User: My target is the BRCT domain of Candida glabrata DNA ligase 4: HRSDIFDGMYFYVLSDYFDGVKRKRIKKSEIQKVIVANGGQLVQNVITRNYNLNDLRIISSRNTVECNSLIVRGYDIISPKWVFDCLLSGKIMKLEPSHC

My starting design is a 93-residue minibinder: MSLRELLAFLVPEDVKKVIEELKKLLGDDVLVMILLSGGPETDEEYKEIAENNIKRRKEEPEVYEKNMRFLREIAEKQKEEVEEEIEKARRRR

Backbone model:
């Protein structure tokens, strides 16, 4: 039995979860595992136009050149903190400043 | 400021006391919350996370435990690093 909290949602995870700029805390693969275990689907790239902008979540704790490109295309960049806050609360949480 | 960051300003004895009080209010999984997300940073985050977890543990304990099992494993990997981080921040003050 799996949770379906992220059902219908697509996630593009760009990096490990860093606590600040210096320290890796949680591997990208672990973030991806918890997303899939809770009904989310992983995306390997976002070149296609098939994704609804509201259904795709770009997950990164770092601001990279790829992040800037995605922002120009209209995507929000969301912290892995938000992913874990949703899982810890059991629902899709409202985005707060700490999640961006 | 996250709860994790606030705890880094406390002496180790006070950190232990604060964690034990938070466990009484929020349950044994408050440390998982701190380790994985850093804990609430706004009043709304704190309210929403804490209230939903209390409700879920009471109303859907099997679902709660299934969702938390994997998160606890990840949190255990981070536990020693968080404790060391708090101690280092205390030394730098």
């Amino acid at each position: 039995h799996r949770s379906d909290i992220f059902d219908g949602m697509y996630f593009y995870v760009l990096s490990d979860y860093f606590d600040g700029v210096k320290r890796k805390r949680i591997k990208k693969s672990e973030i991806q595992k918890v997303i899939v275990a809770n009904g989310g689907q992983l995306v390997q790239n976002v070149i296609t136009r098939n994704y609804n902008l509201n259904d795709l979540r770009i997950i990164s704790s770092r601001n990279t050149v790829e992040c800037n490109s995605l922002i120009v295309r209209g995507y929000d960049i969301i912290s892995p903190k938000w992913v874990f806050d949703c899982l810890l609360s059991g629902k899709i949480m409202k985005l707060e400043p700490s999640h961006c | 400021m996250s709860l994790r960051e606030l705890l880094a300003f406390l002496v180790p004895e006070d950190v232990k006391k604060v964690i034990e009080e938070l466990k009484k209010l929020l349950g044994d999984d408050v440390l998982v919350m701190i380790l994985l997300s850093g804990g609430p940073e706004t009043d709304e985050e704190y309210k929403e996370i804490a209230e939903n977890n209390i409700k879920r543990r009471k109303e859907e304990p099997e679902v709660y435990e299934k969702n938390m099992r994997f998160l606890r494993e990840i949190a255990e990997k981070q536990k020693e690093e968080v404790e060391e981080e708090i101690e280092k921040a205390r030394r730098r003050r």

How does it sit?

Expert: All structures and binding effects here come from computational prediction, not laboratory measurement. Binder helices 3, 4 and 5 gather around a target helix bearing Phe84, Asp85, Leu87 and Leu88. Helix 5 also runs past target Val34, Lys33, Glu30 and a strand spanning Arg23 to Ile26. Each step makes replacements in the template, the best binder so far.

User: Would the D14E and Q78E variant be preferred over the starting template?

Expert: No, the template is predicted to bind far better. Binder Gln78 hydrogen-bonds to the backbone of target Arg25, while binder Asp14 has no steady partner. Glutamate cannot donate a hydrogen bond as glutamine can, which may matter, but the variant cannot be placed reliably and neither replacement is isolated.

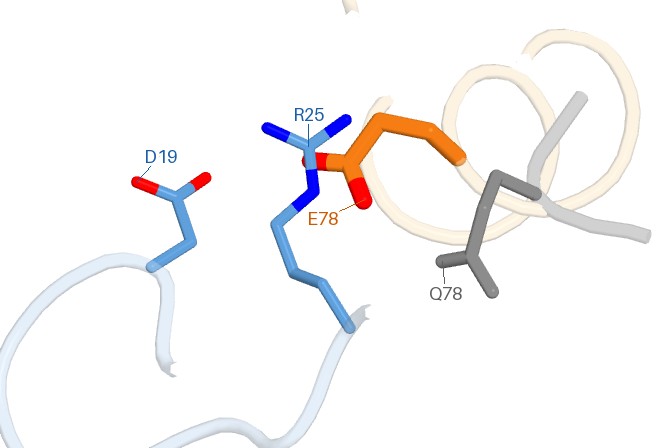
Q78E overlaid on the template's pose, with the old side chain gray, the new one orange, and target Asp19 and Arg25 blue. Here and below, any dashes link polar atoms that lie close in one sampled model; the text counts only contacts that most of the models share.

User: Does K77A reduce affinity for the target?

Expert: Yes, predicted affinity decreases. Binder Lys77 in helix 5 forms a salt bridge with target Glu30. Alanine has neither the charge nor the reach for that, a plausible cause, although the variant's position is uncertain.

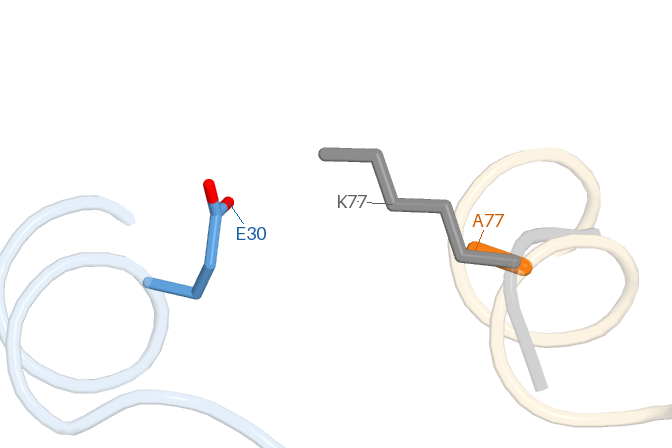
K77A overlaid on the template's pose beside target Glu30.

User: Is G39Q something I'd regret ordering?

Expert: Probably; modelled binding gets much worse. Gly39, in a binder loop, hydrogen-bonds through its backbone to target Lys81. Glycine allows backbone shapes that glutamine resists, so the loop may be strained, but no dependable complex emerges to confirm it.

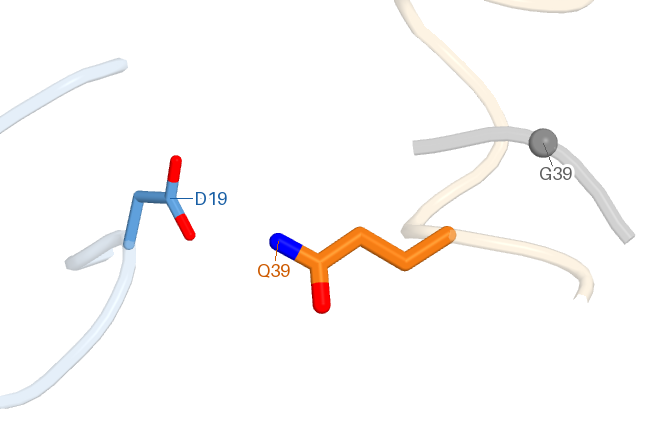
G39Q superimposed on the template's pose near target Asp19.

User: Does L36Y reduce binding?

Expert: Yes, it is predicted to reduce it sharply. Binder Leu36 in helix 3 rests against target Phe84. Tyrosine's larger, rigid ring and polar hydroxyl may fit this hydrophobic spot poorly, though its own contacts are unresolved.

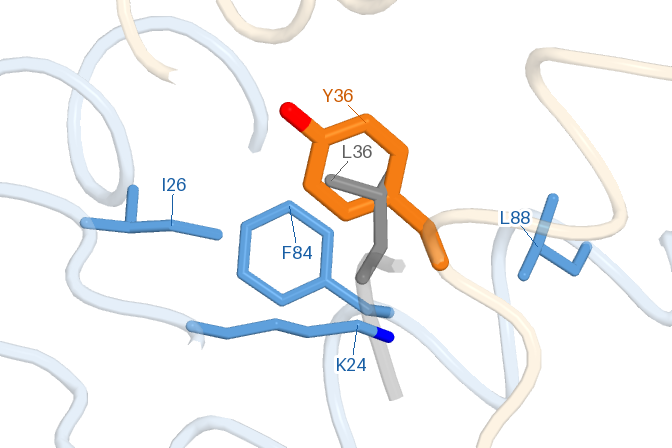
L36Y among target Lys24, Ile26, Phe84 and Leu88.

User: Would S37F with E44N be preferred over the template?

Expert: No, the predictions strongly favor the template. Binder Ser37 hydrogen-bonds to target Asp85, whereas binder Glu44 makes no consistent contact. Phenylalanine removes the hydroxyl and puts nonpolar bulk beside a charge. That makes it the likelier culprit, but the replacements come together and the variant has no trustworthy placement.

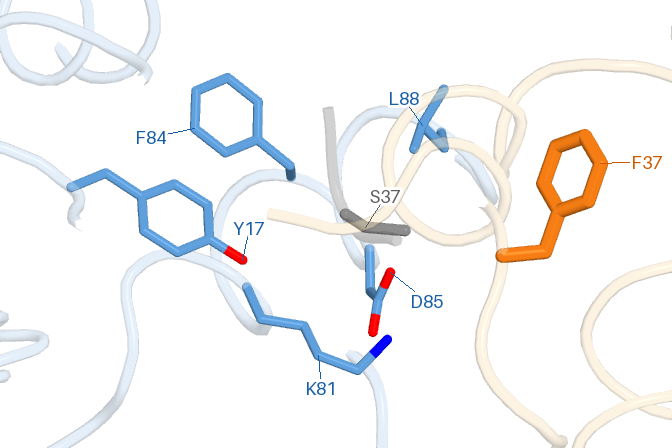
S37F overlaid on the template's pose among target Tyr17, Lys81, Phe84, Asp85 and Leu88.

User: Does R4W lower affinity?

Expert: Yes, computed affinity falls. Binder Arg4 in helix 1 pairs with the negative charge of target Asp19. Neutral tryptophan cannot keep that salt bridge, which may explain the drop; where this variant sits is unclear.

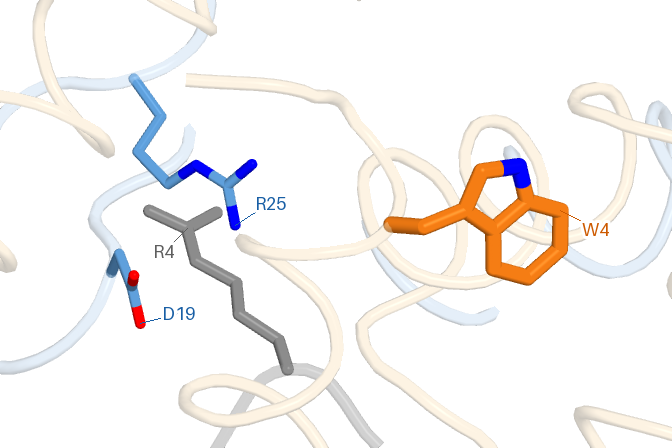
R4W superimposed on the template's pose near target Asp19 and Arg25.

User: Would I regret ordering F70L?

Expert: No, it greatly improves predicted binding and becomes the template. In binder helix 5, Leu70 lies against target Lys33 and Val34, just as phenylalanine does. Elsewhere, binder Ile49 gains contact with target Leu88, and binder Ile74 with target Glu30. The smaller, still hydrophobic side chain may let the helices settle closer.

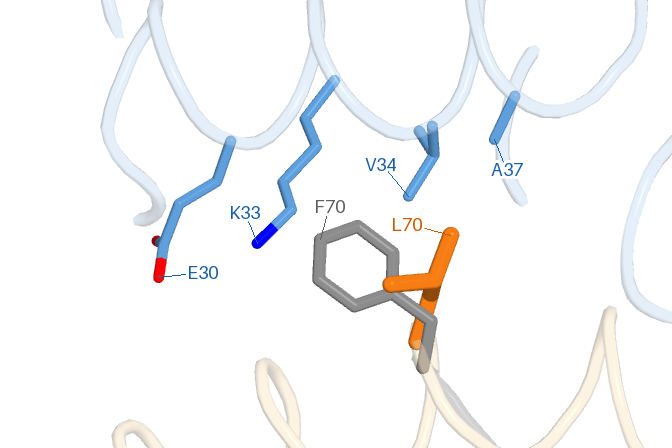
F70L beside target Glu30, Lys33, Val34 and Ala37.

User: Does K66N reduce binding?

Expert: Yes, modelled binding drops steeply. Binder Lys66 in helix 5 lies along target His1 and hydrogen-bonds to its backbone. Asparagine only grazes that histidine, probably because it is too short. Binder Glu62 picks up contact with target His1, but binder Ile49 loses target Asp85.

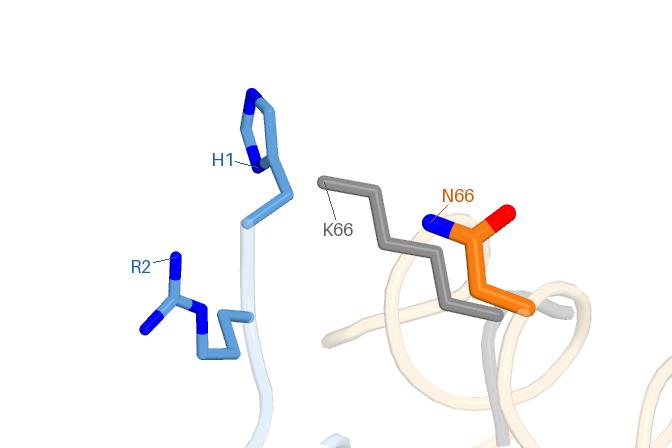
K66N beside target His1 and Arg2.

User: Would L70F with E85H engage the target better than the template?

Expert: No, the template is expected to bind far better. This restores the bulkier ring where binder Leu70 meets target Lys33 and Val34, and removes binder Glu85's salt bridge to target Arg23. The earlier comparison already disfavors phenylalanine, but histidine's share is unknown, and the new contacts cannot be read reliably.

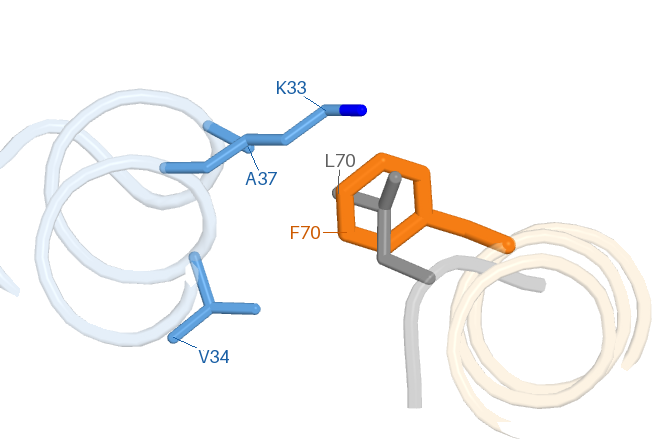
L70F overlaid on the template's pose beside target Lys33, Val34 and Ala37.

User: Does L71F reduce affinity?

Expert: Yes, predicted affinity decreases greatly. Binder Leu71 in helix 5 nestles against target Phe84, Leu87 and Leu88; phenylalanine keeps only the leucines. Binder Leu36 also loses target Phe84, and binder Ser37 its hydrogen bond to target Asp85. Despite added contact between binder Lys77 and target Glu30, the ring seems to wedge helix 3 away.

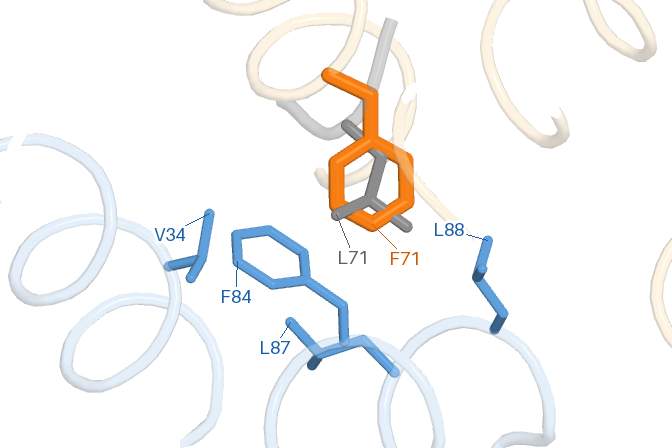
L71F among target Val34, Phe84, Leu87 and Leu88.

User: Is L36I something I'd regret, binding-wise?

Expert: Probably; predicted binding gets worse. Isoleucine keeps leucine's contact with target Phe84, but binder Gln78 loses contact with target Lys24 and a hydrogen bond to target Arg23's backbone. Branching nearer the backbone may shift the fit. Taken with tyrosine, this suggests that shape matters here as well as hydrophobicity.

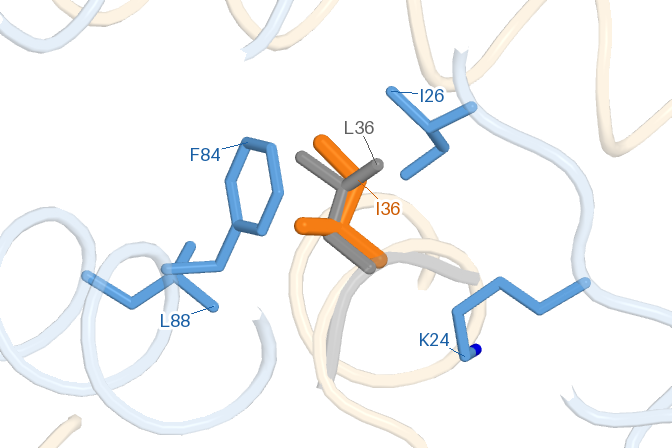
L36I among target Lys24, Ile26, Phe84 and Leu88.

User: Do R56S and N67E together reduce binding?

Expert: Yes, the computed loss is large. In the template, binder Arg56 leans on target Gly90, and binder Asn67 hydrogen-bonds to target Leu87's backbone. Serine lacks arginine's reach, and glutamate lacks asparagine's donor group. Either could be responsible, and the variant finds no convincing arrangement on the target.

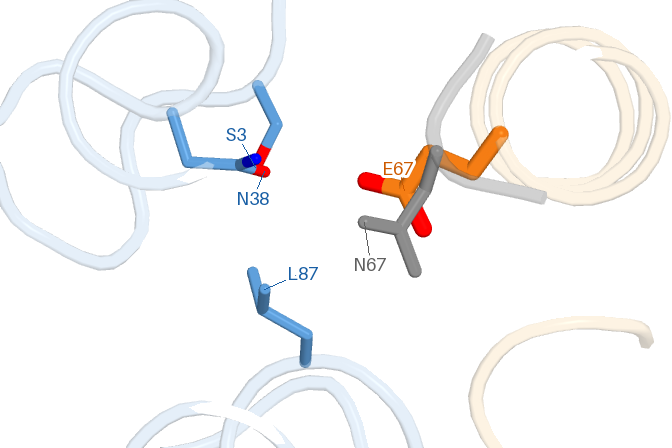
N67E superimposed on the template's pose near target Ser3, Asn38 and Leu87.

User: Would Y46R with L71F be preferred over the template?

Expert: No, modelled binding is far better for the template. Binder position 46 has no steady partner either way, while Phe71 retains target Leu87 but loses Phe84 and Leu88. New contacts, including binder Leu10 against target Arg23, suggest a shifted fit. L71F alone already fares badly, so Y46R need not be at fault.

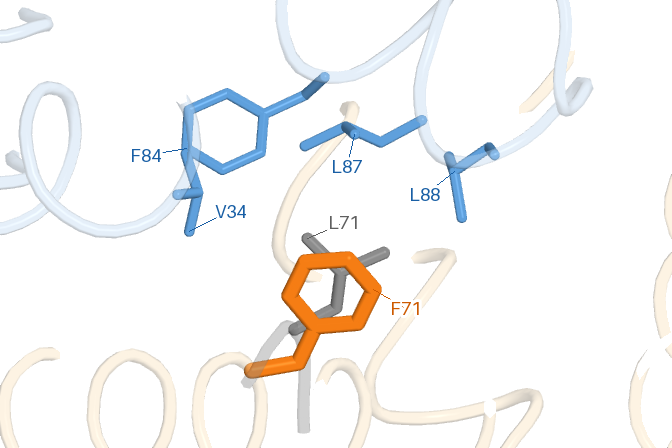
L71F with target Val34, Phe84, Leu87 and Leu88.

User: Do N53Y and L71R lower affinity?

Expert: Yes, expected affinity falls sharply. Binder Asn53 hydrogen-bonds to target Leu88's backbone, and binder Leu71 occupies the adjoining hydrophobic patch. Burying a long, charged arginine there is probably costly, and tyrosine may add crowding. The variant's contacts are uncertain, and this step cannot separate the effects.

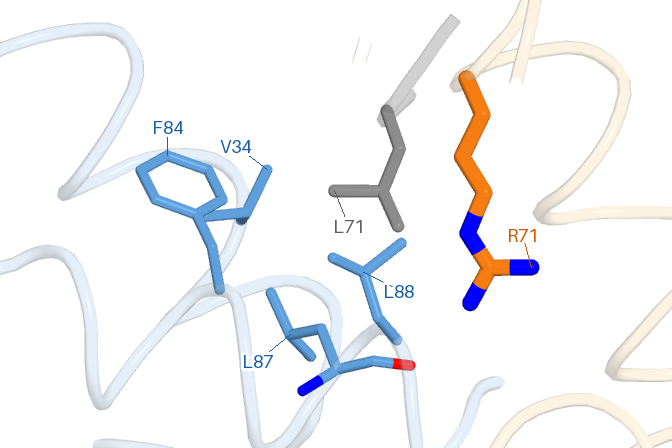
L71R overlaid on the template's pose among target Val34, Phe84, Leu87 and Leu88.

User: Would I regret ordering P40Q?

Expert: Probably; predicted binding is much worse. Binder Pro40 only brushes target Lys22, and the variant has no reliable placement, so contacts do not explain this. Proline's rigidity may hold the loop between helices 3 and 4 in shape.

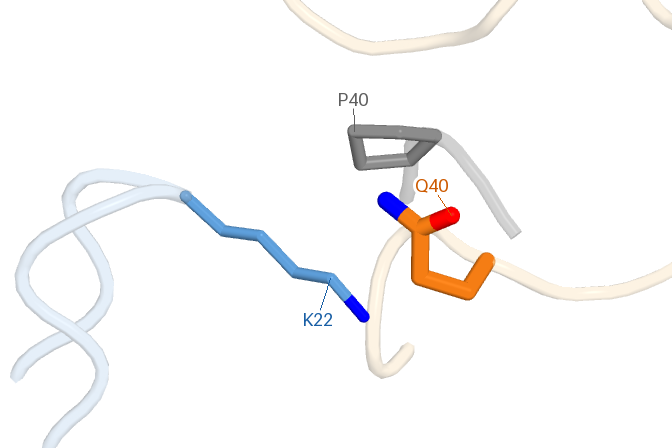
P40Q superimposed on the template's pose near target Lys22.

User: Does N53M reduce binding?

Expert: No, it increases predicted binding and joins F70L in the template. In binder helix 4, asparagine's hydrogen bond to target Leu88's backbone gives way to methionine lying against that leucine. A flexible nonpolar chain plausibly suits this patch better. Binder Asn52 also gains a hydrogen bond to target Ser89, while binder Glu48 loses its salt bridge to target Lys91.

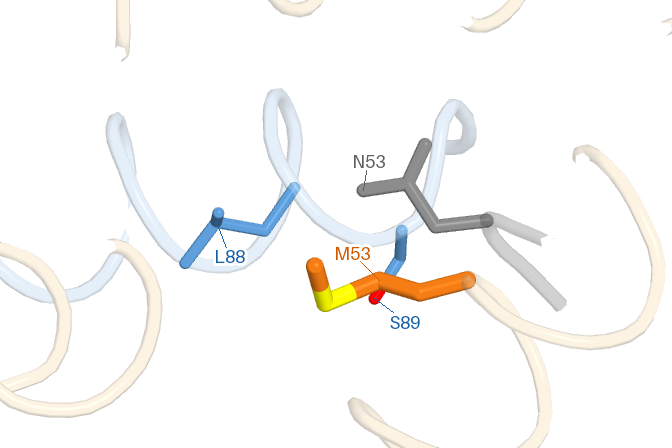
N53M beside target Leu88 and Ser89.

User: Would F9W with E81A be preferred over this template?

Expert: Yes, it is predicted to bind better, and both replacements carry forward. Binder Phe9 rests on target Arg23, which tryptophan only skims, and alanine drops binder Glu81's faint contact with target Arg25. Those changes hardly explain a gain, so it may be indirect: binder Ile34 gains a backbone hydrogen bond to target Lys24, binder Thr42 meets target Lys22, and the salt bridge to target Lys91 returns, although one to Lys22 is lost. Neither replacement can be credited alone.

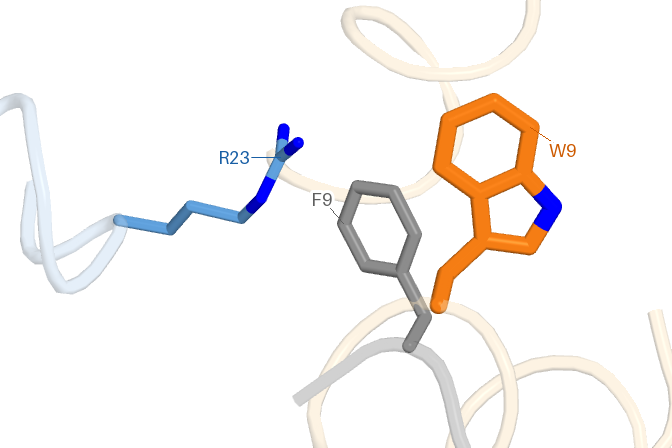
F9W beside target Arg23.

User: Does Q78R reduce affinity?

Expert: Yes, modelled affinity decreases. Binder Gln78 hydrogen-bonds to the backbone of target Arg23 and Arg25. Arginine instead bonds to target Lys24's backbone and forms a salt bridge with target Asp19, while binder Ile34 and Thr42 lose their contacts. Glutamine's compact, neutral amide seems the better match for this strand.

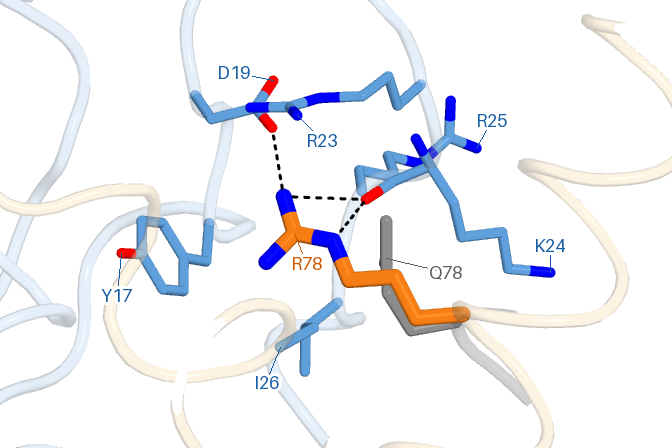
Q78R among target Tyr17, Asp19, Arg23, Lys24, Arg25 and Ile26.

User: Is E48D with L71G something I'd regret ordering?

Expert: Not really; predicted binding is about unchanged, and the template stays. Shortening binder Glu48 loses the salt bridge to target Lys91 and most contact with target Met93. Binder Gly71 gives up leucine's hydrophobic contacts, only grazing target Leu87. Meanwhile binder Leu36 reaches target Leu88, and binder Ser37 gains backbone hydrogen bonds to target Tyr17 and Lys81. Helix 3 may compensate by settling into the freed space.

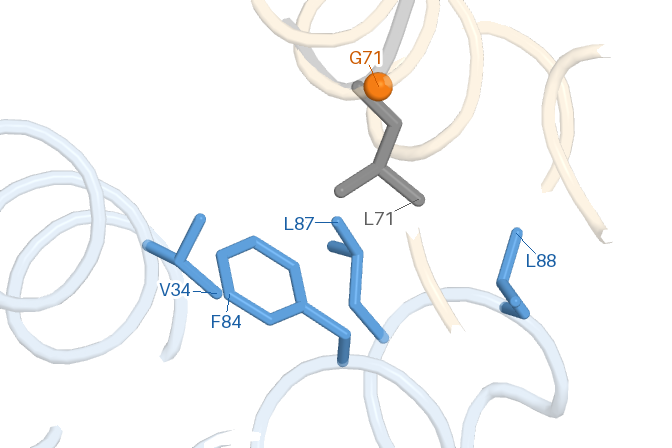
L71G among target Val34, Phe84, Leu87 and Leu88.

User: Which design comes out best overall?

Expert: The one carrying F9W, N53M, F70L and E81A. It is predicted to bind far better than the start, with a confidently modelled interface: MSLRELLAWLVPEDVKKVIEELKKLLGDDVLVMILLSGGPETDEEYKEIAENMIKRRKEEPEVYEKNMRLLREIAEKQKEAVEEEIEKARRRR

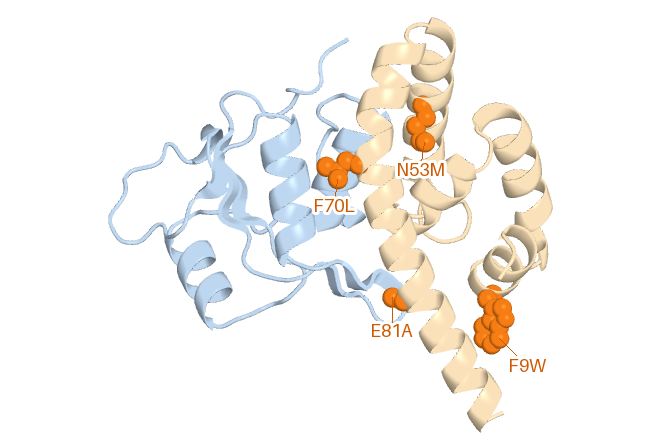
The whole final complex, with the target pale blue, the binder pale orange, and the F9W, N53M, F70L and E81A side chains as orange spheres.

User: What does this target want from a binder?

Expert: The predictions favor moderately sized nonpolar side chains around target Phe84, Leu87 and Leu88, supplied by binder Leu36, Ile49, Met53, Met68 and Leu71. Against target Lys33 and Val34, they strongly favor leucine over phenylalanine at binder position 70.

Around that core, they favor complementary charges, with binder Lys77 for target Glu30 and, at least in the starting design, binder Arg4 for target Asp19. They also favor the binder's neutral Gln78 along the target strand, its long Lys66, and Gly39 and Pro40 in its loop. Support for binder Ser37, Arg56, Asn67 and Glu85 is less direct, coming from contacts and paired replacements.

On the binder, the predictions argue against aromatic bulk at positions 36, 70 and 71, isoleucine at 36, and probably charge at 71 or 78. Position 71 tolerates glycine, at least alongside E48D, so overfilling that site appears riskier than leaving room.